Client: The target is the molybdenum cofactor carrier from Planctomycetota: MQTRMLSSSSTLVRIVSGGQTGVDRGALDAALRWGLPHGGWCPRGRLAEDGTIPPFYQLMETPEVEAAERTWCNVRDSDATLIFTRGPLSGGTALTATFALQERKPLFIFPLRSGARPSGSELHHLRGWLVRKHIHVLNIAGPRESQAPGIHQQVHDSLLAWFAMLAVEISPQSSS

The starting minibinder is: MDEPLEVEFGPDMEDFYKQFKALDAIRLALKAKYPDRNDPEYKRRADEVDGGMEKVLNAAVRLKYEQQERERQ

The two are predicted to dock like this:
Amino acid sequence: MQTRMLSSSSTLVRIVSGGQTGVDRGALDAALRWGLPHGGWCPRGRLAEDGTIPPFYQLMETPEVEAAERTWCNVRDSDATLIFTRGPLSGGTALTATFALQERKPLFIFPLRSGARPSGSELHHLRGWLVRKHIHVLNIAGPRESQAPGIHQQVHDSLLAWFAMLAVEISPQSSS
Amino acid sequence: MDEPLEVEFGPDMEDFYKQFKALDAIRLALKAKYPDRNDPEYKRRADEVDGGMEKVLNAAVRLKYEQQERERQ
């Protein structure tokens, strides 16, 4: 598969995530499917809700097994954080948001109703944010699959649509 | 709230930042006091800190939605 690069005017270079089921995994899978570089931090032992995170997800392990450390590292090592959510922020998703605000980094909250697709207007809003804040490395977080069934696939599909929008509306030529 | 929201630090977030820093300092102190993360007292106190952070965070998010609504007026 040929690696696809987003245009230089979009500035997005890499997606990072924590490797958990749900939003994290959907984002990593979308990046892999698109050919966008990915990375991030996961807990020591690469443990997630569905077992050990496969090694093809290029994640670094934190020294501790606790998820909070990898969450901090992903916020620290990114330019901004995008959160997909089904409702009020709680648990690890809330922790991600608190770290983003503590670090004074841009935060975008994207509600996803179960079974719904983002509108073009919503995806344009997200692109506008990406451009205005000069985001190169984007941390993506949200609920795990058990907390929001179906969200893995929903995030995967939503991000692919967004990447396609970024490539079309901003010149796709990144080799120059 | 059913629409996308941008959240960023600004003067309107100063109280949120102060509360957040206070809660984070408590979290760090708990980690130093309880080296065994499975200690029931550590878990109980950490849950209280996490609950406080969630409340502060969701109040800040509500403020930002209110600001976004006003800008649409």
């Amino acid at each position: 598969m040929q690696t696809r690069m987003l245009s230089s005017s979009s500035t997005l270079v890499r997606i990072v995530s924590g490797g958990q089921t749900g939003v994290d995994r959907g984002a990593l899978d979308a990046a892999l499917r698109w050919g966008l570089p990915h990375g991030g931090w996961c807990p020591r032992g690469r443990l997630a809700e569905d077992g050990t995170i496969p090694p093809f997800y290029q994640l670094m392990e934190t020294p501790e097994v606790e998820a909070a450390e990898r969450t901090w590292c992903n916020v620290r090592d990114s330019d901004a954080t995008l959160i997909f959510t089904r409702g009020p922020l709680s648990g690890g998703t809330a922790l991600t948001a608190t770290f983003a605000l503590q670090e004074r980094k841009p935060l975008f909250i994207f509600p996803l109703r179960s079974g719904a697709r983002p509108s073009g207007s919503e995806l344009h809003h997200l692109r506008g944010w990406l451009v205005r804040k000069h985001i190169h490395v984007l941390n993506i977080a949200g609920p795990r699959e058990s907390q929001a069934p179906g969200i893995h696939q929903q995030v995967h599909d939503s991000l692919l649509a967004w990447f396609a929008m970024l490539a079309v509306e901003i010149s796709p030529q990144s080799s120059s | 709230m059913d629409e996308p929201l941008e959240v960023e630090f600004g003067p309107d977030m100063e109280d949120f930042y102060k509360q957040f820093k206070a809660l984070d300092a408590i979290r760090l102190a708990l980690k130093a006091k309880y080296p065994d993360r499975n200690d029931p007292e550590y878990k109980r106190r950490a849950d209280e800190v996490d609950g406080g952070m969630e409340k502060v965070l969701n109040a800040a998010v509500r403020l930002k939605y209110e600001q976004q609504e006003r800008e649409r007026q």

Consultant: All structures and outcomes here are computational predictions, not assay results.

Client: The first trial changes the binder's glutamate 8 to tyrosine, aspartate 24 to tyrosine and asparagine 58 to proline. On the target, these respectively salt-bridge Lys133, graze Gln102 and hydrogen-bond to Leu89's backbone.

Consultant: Binding is predicted to weaken greatly, with no reliable pose. Proline may disrupt the binder's second helix, though no mutation is isolated.

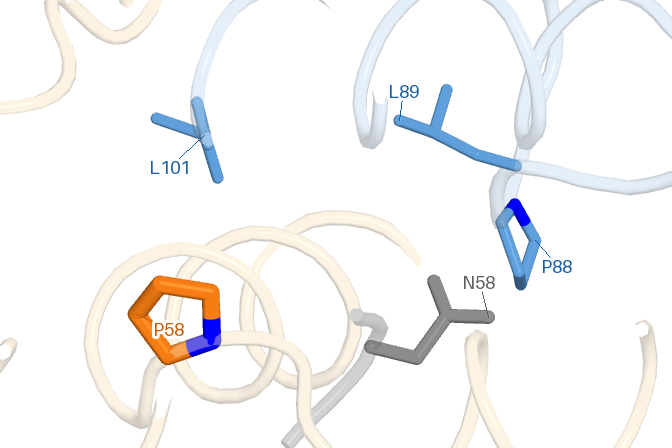
Asparagine 58 to proline, overlaid on the earlier pose near target Pro88 and Leu89, with the old side chain gray, the new orange and target residues blue. The close-ups each come from a single predicted structure, whose polar contacts are dashed; a bond that most other predictions lack is treated as absent in the text.

Client: What about phenylalanine 20 to isoleucine and leucine 57 to valine? Phe20 contacts target Thr98 and Gln102; Leu57 contacts Leu89, Ala94 and Ala97.

Consultant: The pair is expected to enhance affinity and becomes the working design. Ile20 adds target Leu101, while Val57 keeps only the alanines. Smaller hydrophobic side chains probably sit better against this target helix.

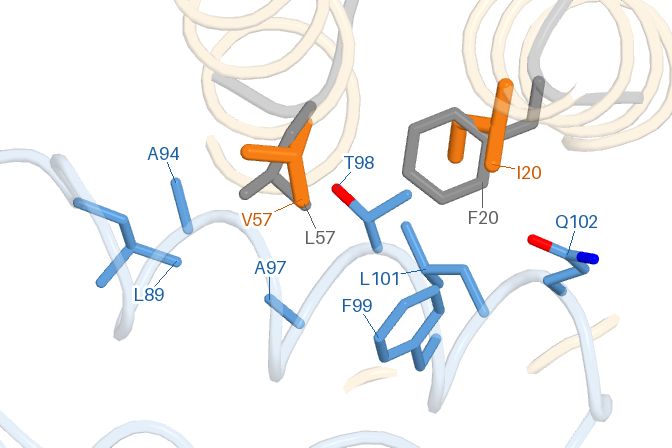
Leucine 57 to valine and phenylalanine 20 to isoleucine, near target Ala94, Ala97 and Leu101.

Client: Next are glutamate 6 to glutamine, phenylalanine 9 to leucine and isoleucine 20 to valine. Glu6 binds target Phe108, His125, Trp129 and Arg132; Phe9 touches Arg104; Ile20 has those helix contacts.

Consultant: Predicted binding holds level, so the working design stays. Gln6 loses the Arg132 salt bridge but hydrogen-bonds to Glu122's backbone, Leu9 moves against the target strand, and Val20 keeps its partners. Gains may offset losses.

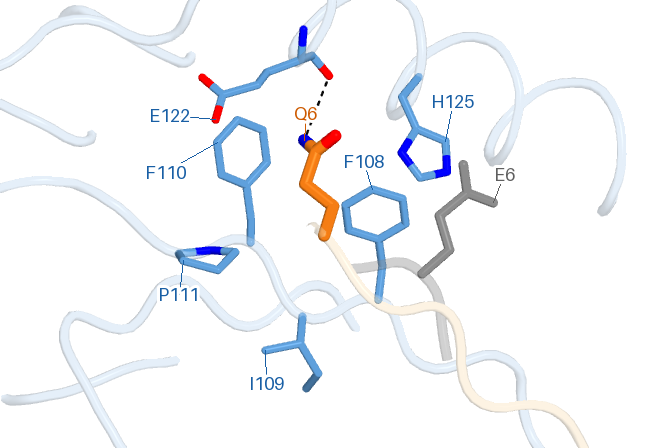
Glutamate 6 to glutamine near target Glu122 and His125, with the old binder overlaid on the new pose.

Client: And aspartate 2 to glutamate, glutamate 3 to phenylalanine and glutamate 14 to phenylalanine? The first two brush target Pro111, the third Arg104.

Consultant: No change in affinity is expected. Glu2 and Phe14 find no lasting partner and Phe3 only skims the target, so these positions probably contribute little here.

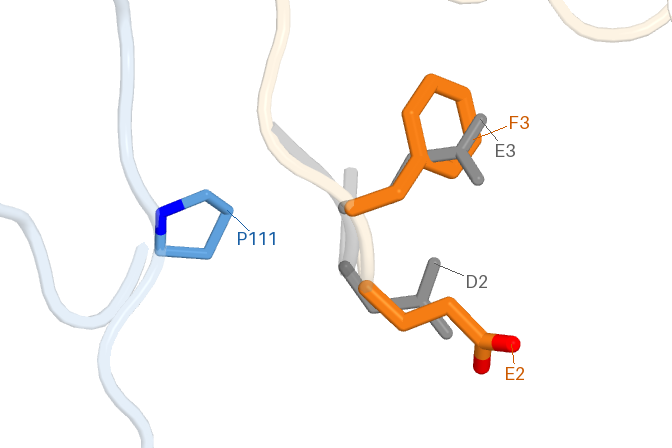
Aspartate 2 to glutamate and glutamate 3 to phenylalanine, near target Pro111.

Client: What of glutamate 6 to aspartate, at the target's His125 and Arg132, with glutamate 14 to arginine, beside its Arg104?

Consultant: Binding is predicted to stay similar. Asp6 loses the His125 hydrogen bond, but its retained ring packing and salt bridge apparently suffice. Arg14 makes no stable contact.

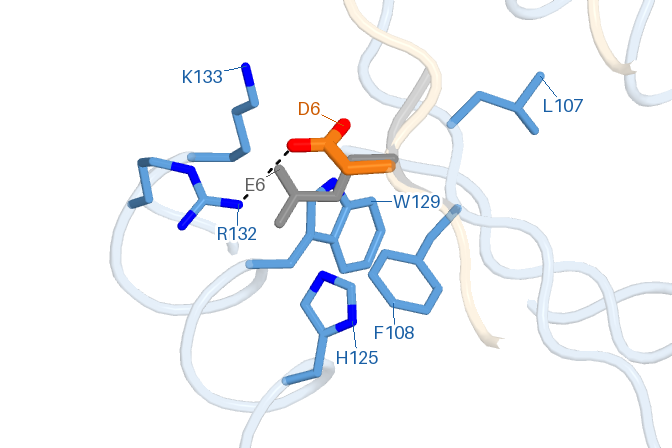
Glutamate 6 to aspartate, near target His125, Trp129 and Arg132.

Client: Now phenylalanine 9 to tyrosine, tyrosine 17 to isoleucine and aspartate 24 to asparagine. Phe9 rests on target Arg104, Tyr17 on Leu101 and Arg104, and Asp24 grazes Phe99 and Gln102.

Consultant: Together they are predicted to strengthen binding, and all enter the working design. Tyr9 hydrogen-bonds to the backbone of target Ala100 and Lys105, Ile17 keeps both partners, and Asn24 hydrogen-bonds to Gln102. The added hydroxyl plausibly anchors the end of the target helix, though credit cannot be divided.

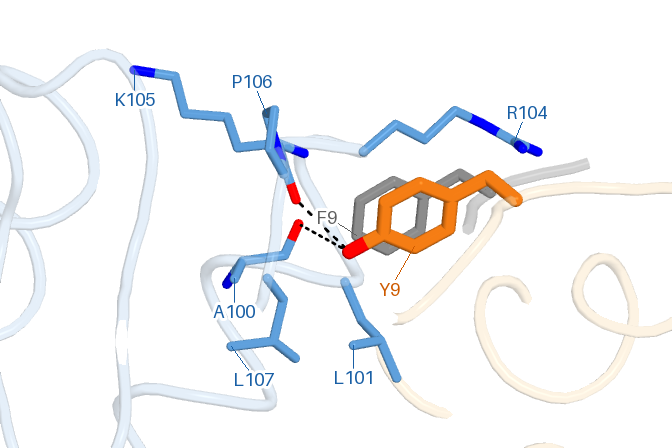
Phenylalanine 9 to tyrosine, near target Ala100, Arg104 and Lys105.

Client: Consider glutamate 3 to methionine, valine 7 to tyrosine, lysine 31 to aspartate and glutamate 54 to tyrosine. Glu3 brushes target Pro111, Val7 pairs with Leu107, Lys31 skims Glu64 and Glu66, and Glu54 contacts Ser90, Gly91 and Ala94.

Consultant: A large reduction in affinity is expected. Both tyrosines keep their backbone hydrogen bonds, but binder Met13 and Ile17 lose target Leu101, and Val57 loses Ala94. The rings may crowd the interface, and the target's glutamates may repel Asp31.

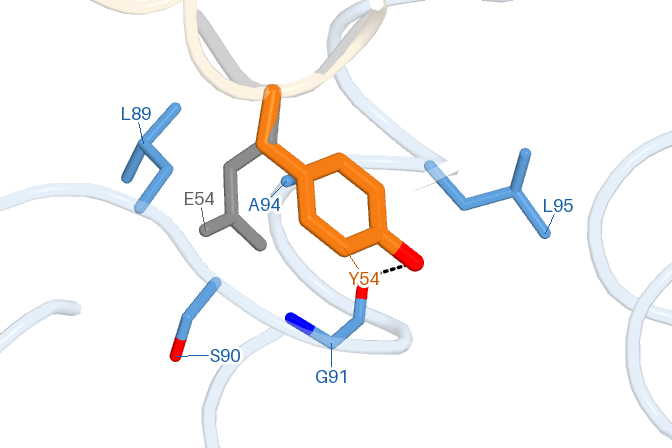
Glutamate 54 to tyrosine, near target Ser90, Gly91 and Ala94.

Client: What about methionine 1 to asparagine, arginine 37 to histidine and glutamate 54 to leucine? Met1 grazes target Pro111, Arg37 salt-bridges Glu64 and Glu66, and Glu54 hydrogen-bonds to Gly91.

Consultant: Expected affinity is about unchanged. All three replacements touch only lightly, so those salt bridges and that hydrogen bond seem dispensable, perhaps because water competes for them.

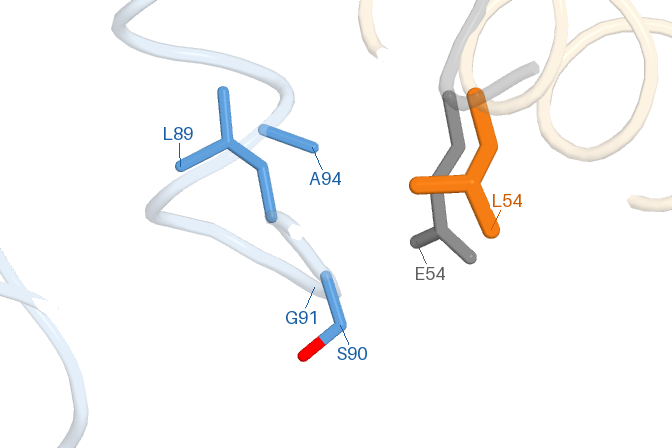
Glutamate 54 to leucine, near target Ser90, Gly91 and Ala94.

Client: Then come glutamate 3 to aspartate, glutamate 6 to asparagine, methionine 53 to isoleucine and valine 57 to arginine. Glu3 skims target Pro111, Glu6 bridges to Arg132, Met53 touches Thr98, and Val57 covers Ala94, Ala97 and Thr98.

Consultant: These are predicted to weaken binding severely. The binder shifts, Asp3, Asn6 and Ile53 lack stable contacts, and Arg57 keeps only Ala94. A long, charged side chain probably fits poorly against the target's alanines.

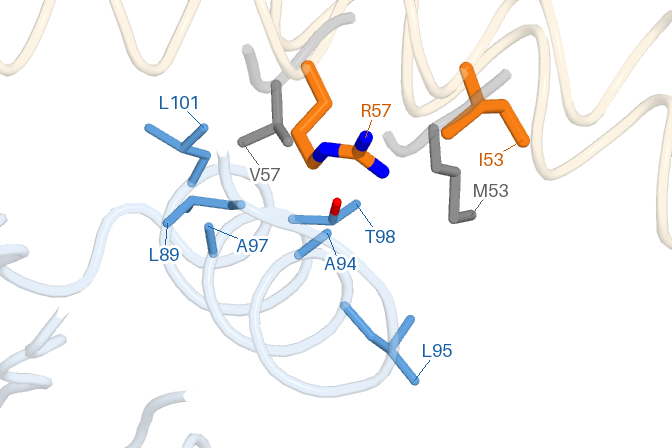
Valine 57 to arginine and methionine 53 to isoleucine, near target Ala94, Ala97 and Thr98.

Client: And leucine 5 to phenylalanine with valine 7 to aspartate? They pair backbone to backbone with target Ile109 and Leu107.

Consultant: Predicted binding barely moves. In a shifted pose, Phe5 lies against target Lys133 and His134, and Asp7 salt-bridges Lys133. These contacts may replace the lost strand pairing.

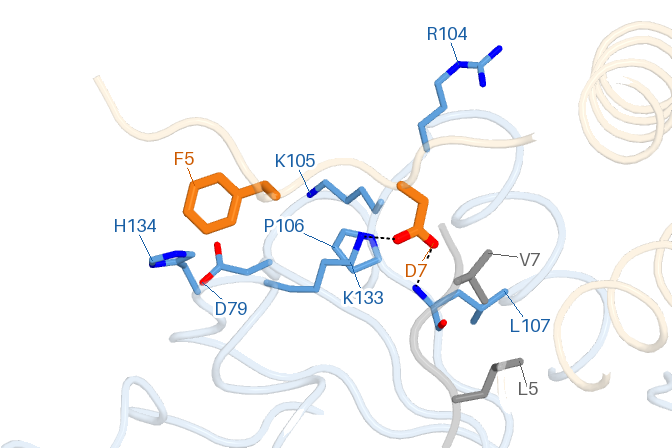
Valine 7 to aspartate and leucine 5 to phenylalanine near target Lys133 and His134, with the old binder overlaid on the new pose.

Client: What about tyrosine 9 to phenylalanine, isoleucine 20 to phenylalanine, methionine 53 to tyrosine and valine 57 to leucine? Tyr9 bonds to target Ala100 and Lys105; the others all touch Thr98.

Consultant: This is expected to reduce affinity sharply. Phe9 loses both hydrogen bonds, although Phe20, Tyr53 and Leu57 reach target Gln102, Leu95 and Leu89, respectively. Three mutations undo earlier ones, supporting the inference that the hydroxyl and a compact fit matter more than extra reach.

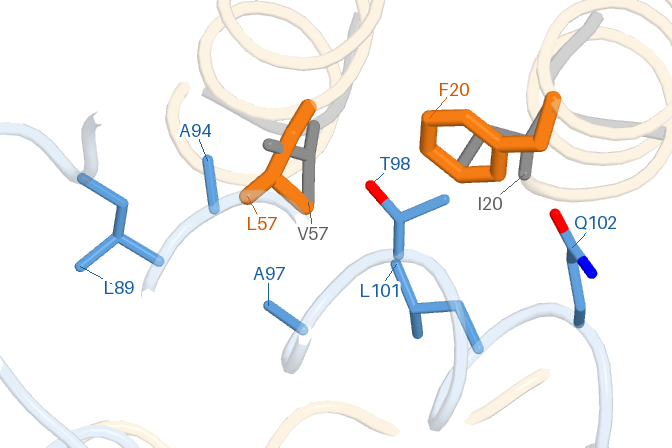
Valine 57 to leucine and isoleucine 20 to phenylalanine, near target Leu89, Thr98 and Gln102.

Client: Next are leucine 5 to arginine, valine 7 to threonine and glutamate 8 to glycine, which contact target Ile109, Leu107 and Lys133.

Consultant: Affinity is expected to remain comparable. The pose shifts and all three largely disengage, while binder Glu3 salt-bridges target Lys105. The contacts do not fully explain this tolerance.

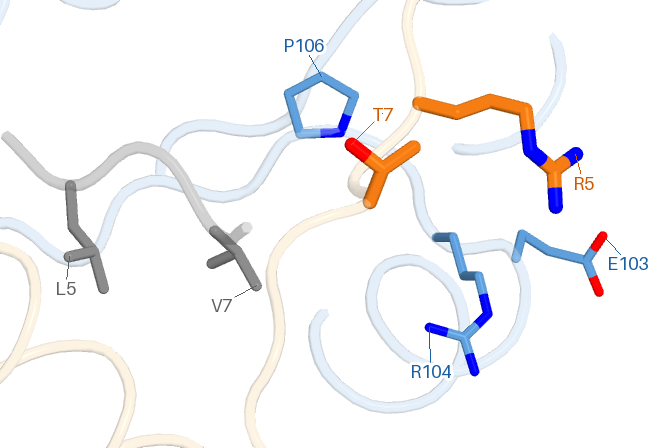
Leucine 5 to arginine and valine 7 to threonine near target Arg104 and Pro106, with the old binder overlaid on the new pose.

Client: How about tyrosine 9 to leucine, isoleucine 17 to glutamate, arginine 37 to phenylalanine and asparagine 58 to aspartate? Tyr9 and Ile17 cover target Leu101 and Arg104, Arg37 bridges to Glu64 and Glu66, and Asn58 bonds to Leu89.

Consultant: Weaker binding is predicted. Glu17 salt-bridges Arg104 but leaves Leu101, and Phe37 lies against the glutamates. Leu9 and Asp58 cannot donate side-chain hydrogen bonds to the target backbone, a loss that probably outweighs the new bridge.

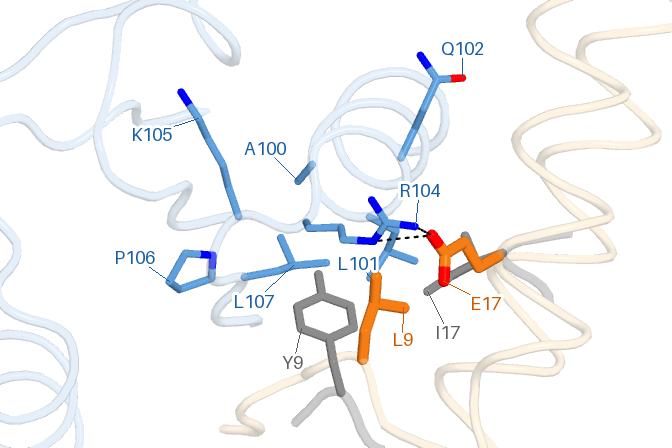
Tyrosine 9 to leucine and isoleucine 17 to glutamate, near target Leu101, Arg104 and Lys105.

Client: And aspartate 2 to asparagine, isoleucine 17 to arginine and methionine 53 to leucine? Asp2 grazes target Pro111, Ile17 covers Leu101 and Arg104, and Met53 touches Thr98.

Consultant: Predicted affinity is much the same. Asn2 stays peripheral and Leu53 keeps Thr98. Arg17 hydrogen-bonds to the backbone of Leu101 and Gln102, perhaps offsetting repulsion from Arg104.

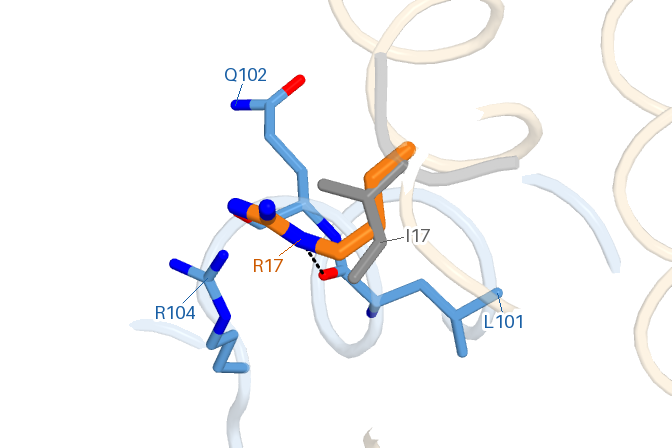
Isoleucine 17 to arginine, near target Leu101, Gln102 and Arg104.

Client: What of glutamate 14 to aspartate, lysine 43 to arginine, aspartate 50 to leucine and asparagine 58 to glutamine? Glu14 brushes target Arg104, Lys43 and Asp50 lack steady partners, and Asn58 contacts Pro88 and Leu89.

Consultant: The set is expected to enhance affinity and joins the working design. Asp14 salt-bridges Arg104, Gln58 keeps the bond to Leu89's backbone, and Arg43 stays clear. Leu50 and binder Met53 now cover target Leu95. The new bridge and hydrophobic burial may both help.

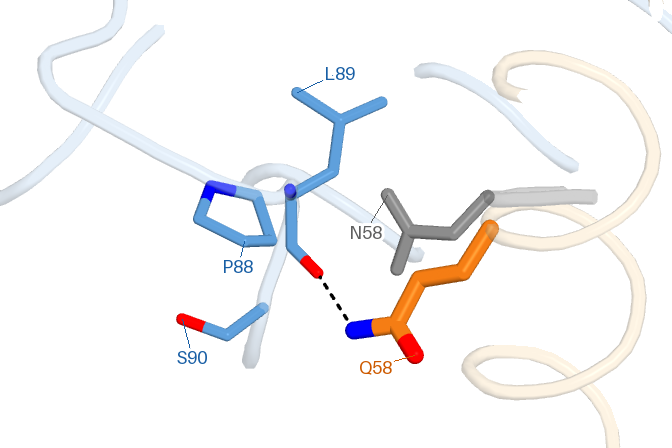
Asparagine 58 to glutamine, near target Pro88, Leu89 and Ser90.

Client: Which design is best overall?

Consultant: That last one, with a confidently modelled interface and far stronger predicted binding than the start: MDEPLEVEYGPDMDDFIKQIKALNAIRLALKAKYPDRNDPEYRRRADEVLGGMEKVVQAAVRLKYEQQERERQ

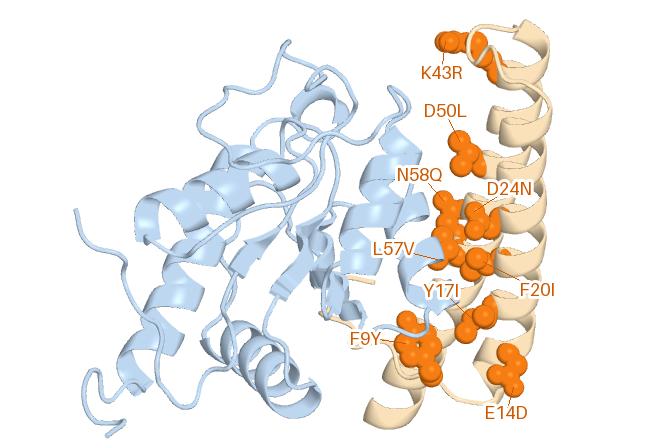
The final complex, target pale blue and binder pale orange, with side chains that differ from the start as orange spheres.

Client: What does this target want from a binder?

Consultant: The predictions favor hydrophobic cover of the target helix from Ala94 to Gln102, with compact side chains at binder positions 20 and 57, isoleucine at 17, and leucine and methionine at 50 and 53. Around it, they favor hydrogen-bond donors, namely tyrosine at 9 and amides at 24 and 58, plus aspartate at 14 facing target Arg104. Binder residues 5 to 7 pair with the target strand but tolerate rearrangement.

Mutations came in groups, so individual credit is uncertain. Still, the predictions argue against bulk at 20 and 57, arginine at 57, proline or aspartate at 58, an acid at 31, and losing Tyr9's hydroxyl.